Client: The antitoxin PezA, from Bacillota, offers a site where acidic and basic side chains lie close together among polar and hydrophobic ones. How does an antibody Fv complement such a mixture?

The target, possibly one domain of the protein, is: MYKRIKELRKALHFTQQEFADRIGIKRNTIANYETGRNEPIDAVISLICKEFNVNERWLRTGEGEMFLQMTRDEEIAAFIGGALAKETDSFKKRFISMLARLKESDWEVLERMVAGIKKD

The starting Fv is: VH: EVQLVESGGGLVQPGGSLRLSCAASGFIFSHYSTHWVRQAPGKGLEWVASISNDDGSTSYADSVKGRFTISADTSKNTAYLQMNSLRAEDTAVYYCARRSKYGLLYWGQGTLVTVSS VL: DIQMTQSPSSLSASVGDRVTITCRASQSIYKYLAWYQQKPGKAPKLLIYSASNLQSGVPSRFSGSRSGTDFTLTISSLQPEDFATYYCQQYLRLPYTFGQGTKVEIK

Predicted structure:
Amino acid sequence: MYKRIKELRKALHFTQQEFADRIGIKRNTIANYETGRNEPIDAVISLICKEFNVNERWLRTGEGEMFLQMTRDEEIAAFIGGALAKETDSFKKRFISMLARLKESDWEVLERMVAGIKKD
Amino acid sequence: EVQLVESGGGLVQPGGSLRLSCAASGFIFSHYSTHWVRQAPGKGLEWVASISNDDGSTSYADSVKGRFTISADTSKNTAYLQMNSLRAEDTAVYYCARRSKYGLLYWGQGTLVTVSS
Amino acid sequence: DIQMTQSPSSLSASVGDRVTITCRASQSIYKYLAWYQQKPGKAPKLLIYSASNLQSGVPSRFSGSRSGTDFTLTISSLQPEDFATYYCQQYLRLPYTFGQGTKVEIK
């Protein structure tokens, strides 16, 4: 884990002081984490991941990518924003507009239809 | 009080070279990074380069990579931007800035670089 | 690289108007967006950091908000001293990138 903390800080192009400032700890504490002298507790690991959008599995074990992709909500927002930004009336834009008009009863029907698809 | 003062701007011909300085005071220079941001006349802001003053690690915008070199002298609390192979599009006011946990909080007053024949 | 798309490029408004400037990131930058104010002949001044937090000394009429990759700077009641150009900037990672700027002119 200590090598990955240093790898992360270098990838972000932060000094130890700037990295420490972002997460609210002392510079020397970061230095001790990066040498393996001290191991960060779970609360500090979570804070690093939150502040820098880091994949916690990667930080702990090296598995996966260093940085998280968009959250599901962020992915949805980017999809909607991208579709709406087009000057022409695309299928995606028309489909999103249709979804925005659905009543709660319509959503219940749609949910049942989607559940039917998965039965296969 | 954090202060950053740029110097070294002036008129230079295309293909020429110029070195900018950023003199820093009011903080532990070697604990922070120095950033250069430029603004062409009537245009927006463009990040140019940075150096981690602690270990000399550098990063450059694609528009200047291979032509500009950022460096730091911790004994003088000063960062430098060596600009080579200058082009007309490099004409700008050049600011140095120091990063905080809140982004680029501290800025110098800027120094004008004009590249024209 | 992360592109920042800012709109509008300019606007004119009267003292007392509510002004809204938007900025969109080309990929997730989480909360790491700053807003700067720049007056002619001056260096940029930090107004908002972490998308919505006011920098010390900034009037409360300034506010920032985030919805996914869309960011908004709002001036609730425009004052004569708010005549300036405003920039958004992502600071999640290098290269730092700025929006194209919004020039606010007071009628």

Consultant: A charge that suits one neighbor can repel the next, so placement matters. Every structure and binding effect here is computed rather than measured. Numbering is sequential along each chain; H: and L: mark the antibody's heavy and light chains, and unprefixed residues belong to the target. Each design is compared with the parent sequence, the best so far.

Client: What does L:S28G+L:Y91F do?

Consultant: Predicted binding is essentially unchanged, so the parent sequence stays. In CDR-L1, glycine gives up serine's hydrogen bond to E74 and most of its contact with M70. In CDR-L3, phenylalanine only grazes R22, which tyrosine rests against. These contacts appear dispensable.

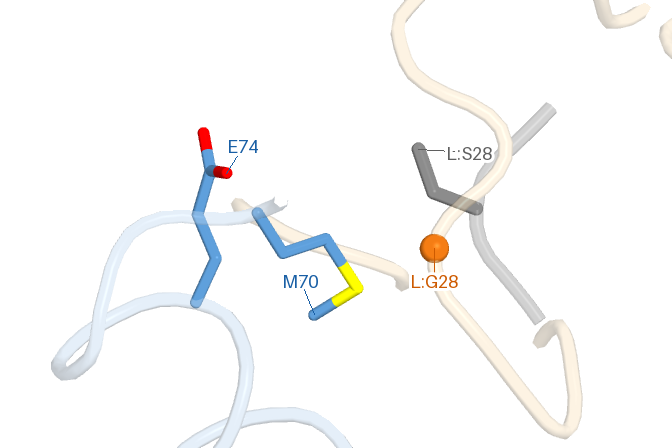
L:S28G beside M70 and E74, with the old side chain gray, the new one orange and target residues blue. Each close-up shows one of several predicted models, with close polar atoms joined by dashes; a bond that most other predictions lack is treated as absent in the text.

Client: And H:H31L+H:S33H, both in CDR-H1?

Consultant: This design is predicted to bind more weakly and is dropped. Leucine cannot keep histidine's hydrogen bond to Q17. H:H33 adds contacts with H13 and F14, but H:R99 loses its salt bridge to E18 and its bond to the H13 backbone, and now lies near the positive R22. The larger ring may displace that arginine.

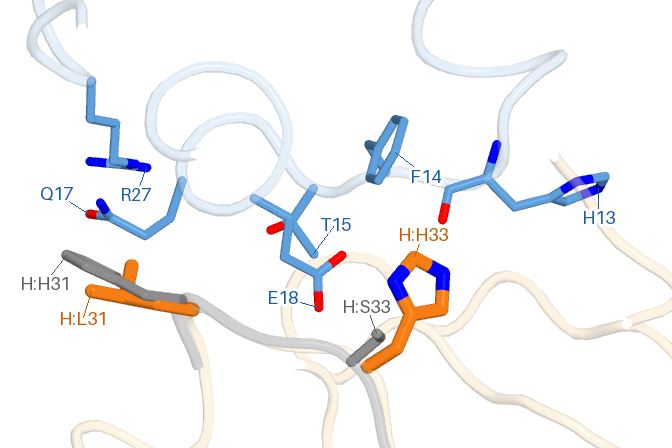
H:H31L and H:S33H with H13, F14, Q17, E18 and R27.

Client: What about H:Y32D+L:Y30G?

Consultant: The prediction is weaker binding, so neither is kept. H:Y32 lies against Q17 and E18; aspartate replaces that packing with a negative charge near E18, a plausible source of repulsion. L:Y30 only brushes K50, so glycine removes little direct contact.

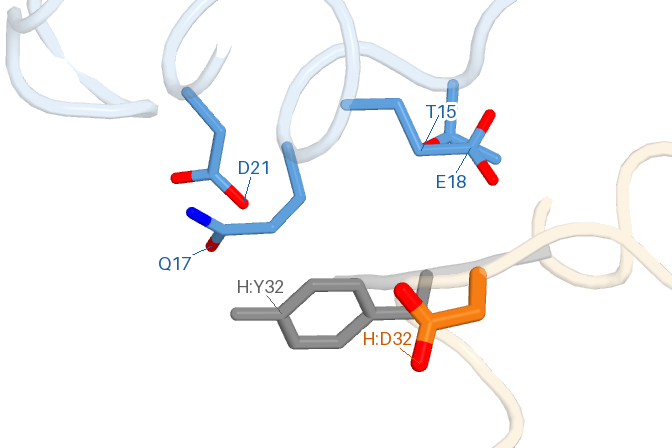
H:Y32D near Q17, E18 and D21.

Client: How does H:H31Y+L:R93E fare?

Consultant: It is predicted to bind more weakly and is set aside. Tyrosine still packs against Q17 and R27 but lacks the hydrogen bond to Q17. In CDR-L3, glutamate loses arginine's faint contact with F67, and L:Y32 gives up a hydrogen bond and packing with E51. Either substitution could be responsible.

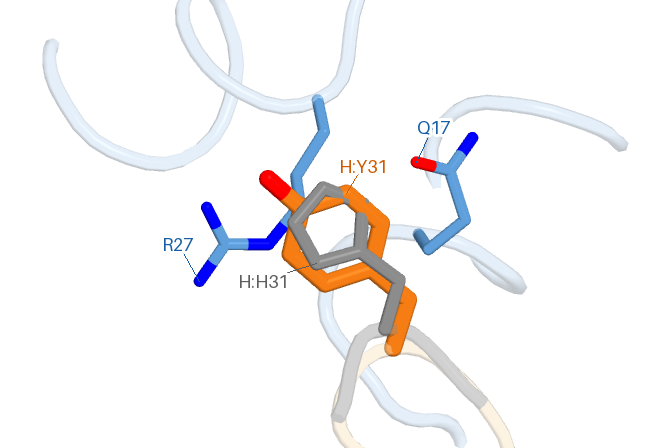
H:H31Y beside Q17 and R27.

Client: What happens with H:D54E+H:Y102H?

Consultant: This pair is predicted to bind more tightly and becomes the parent sequence. In CDR-H2, aspartate merely rests on T15. Glutamate, one carbon longer, forms salt bridges with R9 and R27 and a hydrogen bond to the Q16 backbone. In CDR-H3, histidine packs against R22, whereas tyrosine has no lasting contact. The extra reach is an attractive explanation, but both residues change and the pose shifts.

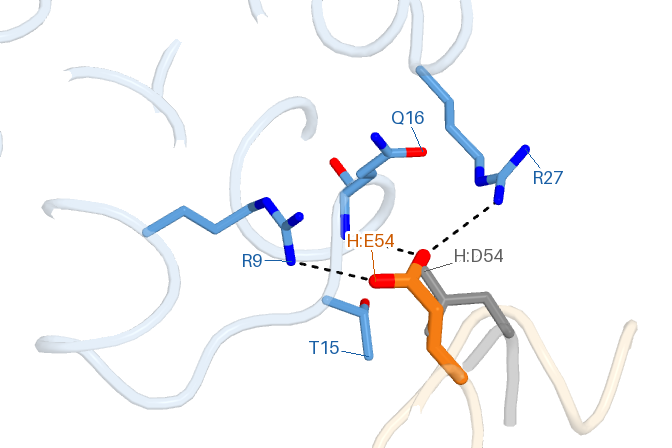
H:D54E among R9, T15, Q16 and R27.

Client: And H:E54Y+H:D55W?

Consultant: Predicted binding is far weaker, and the pair is rejected. No reliable pose emerges, so the new contacts are unknown. The replaced acids pair with R9, R27 and K10; large neutral rings cannot form those salt bridges and may also crowd the site.

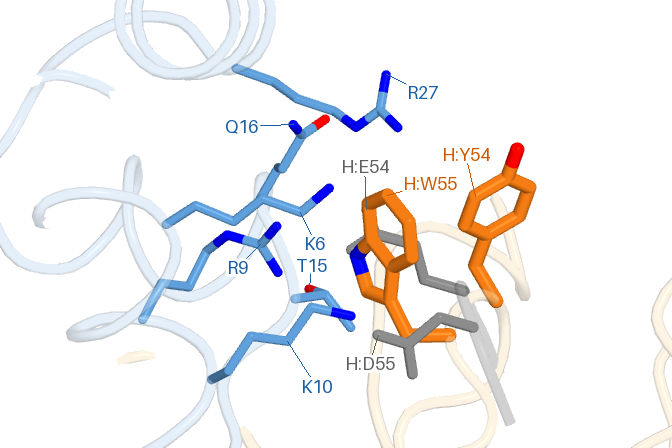
H:E54Y and H:D55W laid onto the parent sequence's pose, near R9, K10 and R27.

Client: What comes of H:S52L+H:L105G?

Consultant: Tighter binding is predicted, and both are carried into the new parent sequence. Serine in CDR-H2 hardly reaches T15, while leucine nestles against K10, H13, F14 and T15. Nearby, H:S50 gains a hydrogen bond to H13, H:S57 gains one to K10, and H:S59 settles against H13. Filling this space probably helps. Position H:105 makes no steady target contact either way, though an indirect effect on CDR-H3 is possible.

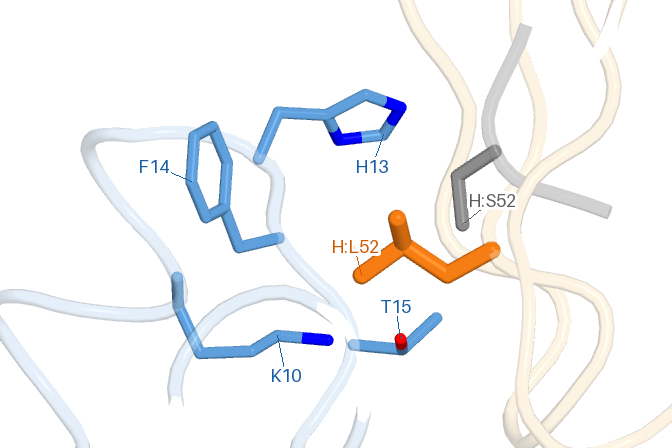
H:S52L with K10, H13, F14 and T15.

Client: What about H:K101P+L:Y32N?

Consultant: The design is predicted to bind about as tightly, so the parent sequence stands. Proline keeps lysine's contact with D21 but not with R22. Asparagine retains tyrosine's bond to the E51 backbone and trades packing on E51 for a hydrogen bond to R22. The pose shifts, and gains and losses seem to balance.

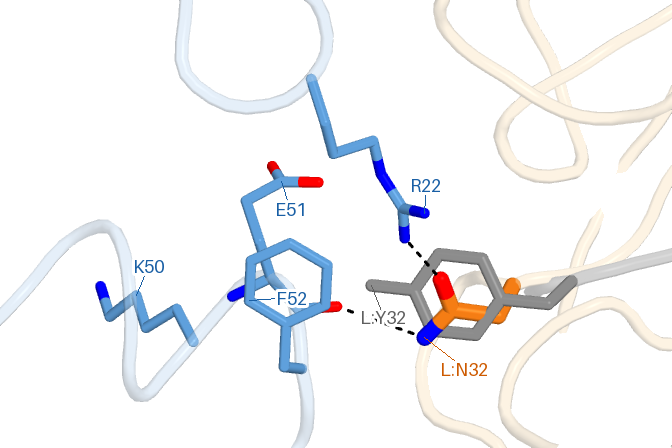
L:Y32N near R22, K50, E51 and F52.

Client: And H:S33D+H:S57G?

Consultant: It is predicted to bind much more weakly and goes no further. Aspartate keeps the backbone bond to E18 but replaces serine's side-chain hydrogen bond with a like charge, which is probably costly. Glycine loses the bond to K10, and the salt bridge from H:E54 to R27 also disappears.

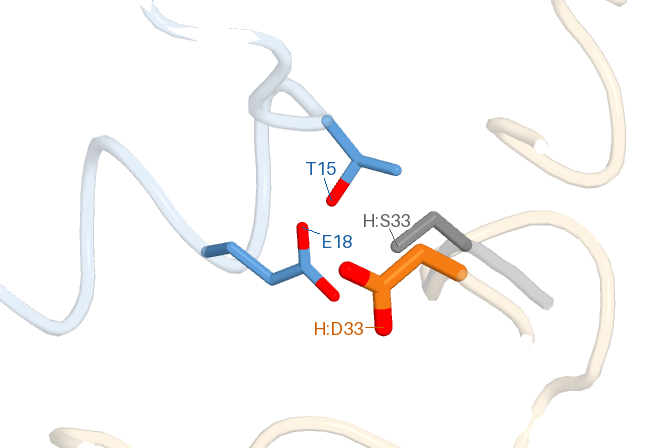
H:S33D beside T15 and E18.

Client: How about L:Y30G+L:Y32E?

Consultant: No real change in binding is predicted, and neither is adopted. Glycine removes the packing and hydrogen bond that L:Y30 now makes with N53. Glutamate exchanges the E51 contacts for a salt bridge with R22, which may compensate.

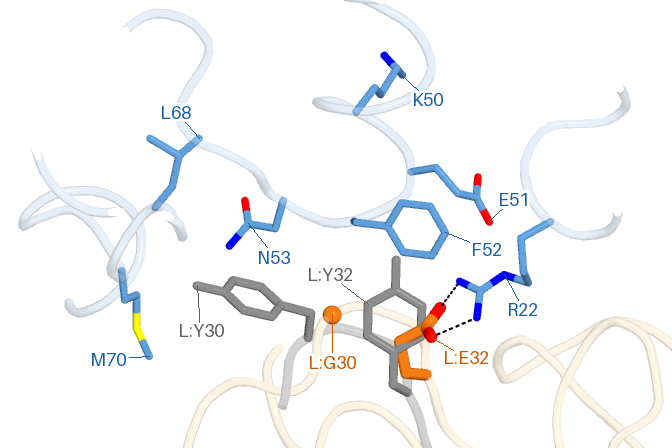
L:Y30G and L:Y32E near R22, E51 and N53.

Client: What does H:H31L+H:H102Q give?

Consultant: Weaker predicted binding leaves the parent sequence in place. Leucine preserves histidine's contacts with T15, Q17 and R27, but glutamine loses the packing against R22. The pose shifts, and CDR-H2 loses its R27 salt bridge and some contacts with K10. The cost may therefore be spread across several loops.

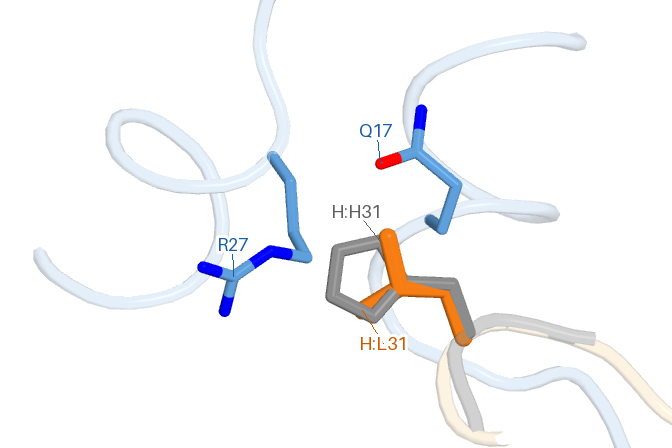
H:H31L near Q17 and R27, with the old binder laid onto the new pose.

Client: And H:S33N+L:K31E?

Consultant: This one is predicted to bind far more weakly and is discarded. Asparagine keeps the bonds to E18 and adds one to the H13 backbone, while glutamate loses only lysine's slight contact with E51. The contacts do not explain so large a drop. Tight space at H:33, or a new negative charge in the vicinity of E51, might contribute.

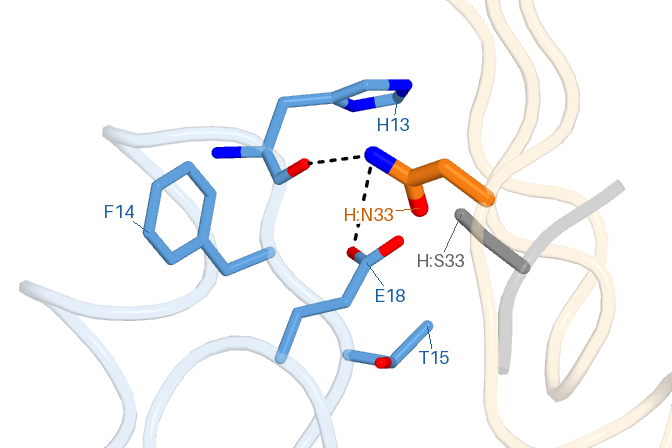
H:S33N with H13, F14, T15 and E18.

Client: What about H:L52A+H:R99K?

Consultant: Binding is predicted to weaken, so these are not kept. Alanine gives up nearly all of leucine's packing, and the neighboring serines lose their contacts with K10 and H13. In CDR-H3, lysine maintains the E18 salt bridge but loses arginine's contact with F14 and its bond to the H13 backbone. Arginine's broad guanidinium group may supply more than charge.

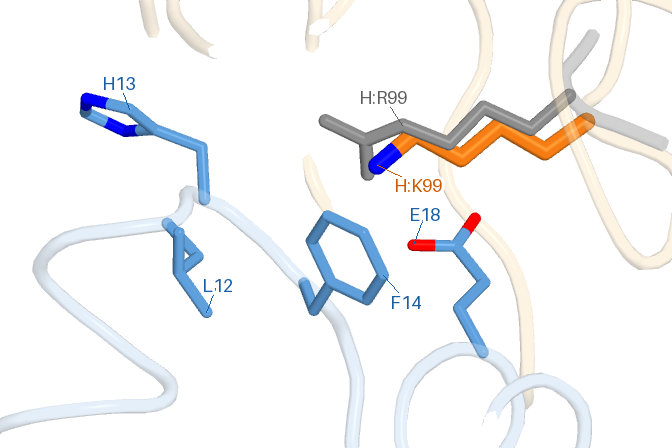
H:R99K near H13, F14 and E18.

Client: And H:L52D+L:Y32W?

Consultant: Predicted binding stays about level, and the parent sequence is retained. Aspartate packs only against T15, and H:S50 and H:S59 lose hold of H13. Tryptophan still lies against E51 but drops the backbone bond. The contacts do not show what offsets these losses. The nearby basic residues may favor an acid, so leucine's packing cannot be called essential.

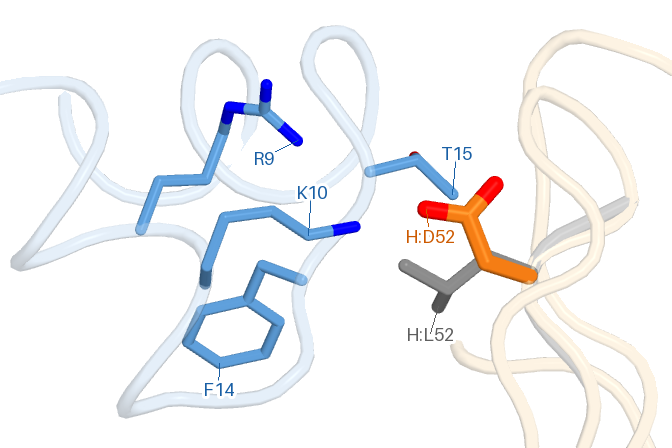
H:L52D near R9, K10, F14 and T15, with the old binder laid onto the new pose.

Client: How does H:D55Q+H:S57R do?

Consultant: It is predicted to bind much more weakly and is rejected. Glutamine loses the salt bridge to K10, and arginine replaces a hydrogen bond to that lysine with a nearby positive charge. The H:E54 salt bridge to R27 goes too. Making CDR-H2 more positive likely works against this basic patch.

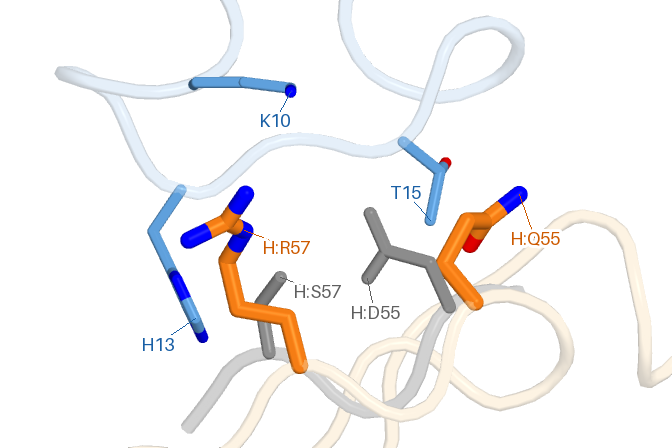
H:D55Q and H:S57R near K10, H13 and T15.

Client: Which design is best overall?

Consultant: The one carrying H:S52L+H:D54E+H:Y102H+H:L105G, which has a confidently modelled interface and is predicted to bind far more tightly than the starting Fv.

Its sequence is: VH: EVQLVESGGGLVQPGGSLRLSCAASGFIFSHYSTHWVRQAPGKGLEWVASILNEDGSTSYADSVKGRFTISADTSKNTAYLQMNSLRAEDTAVYYCARRSKHGLGYWGQGTLVTVSS VL: DIQMTQSPSSLSASVGDRVTITCRASQSIYKYLAWYQQKPGKAPKLLIYSASNLQSGVPSRFSGSRSGTDFTLTISSLQPEDFATYYCQQYLRLPYTFGQGTKVEIK

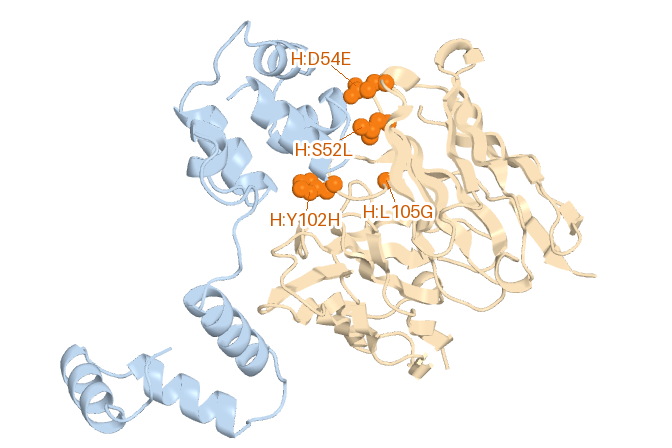
The final complex, with the target pale blue, the binder pale orange and side chains that differ from the start as orange spheres.

Client: So what does this target want?

Consultant: The predictions favor a heavy chain that matches each charged patch, although paired substitutions leave individual credit uncertain. Facing R9, R27 and K10, they favor glutamate at H:54, aspartate at H:55 and a small polar serine at H:57. Leucine at H:52 fills the space by H13 and F14, though aspartate is tolerated in one pairing. Around Q17 and E18, they favor histidine at H:31, tyrosine at H:32, serine at H:33 and arginine at H:99, with histidine at H:102 against R22. The light chain is more forgiving, especially at L:32.

They disfavor acids beside E18, positive charge beside K10, larger side chains at H:33 and bulky rings in place of the CDR-H2 acids.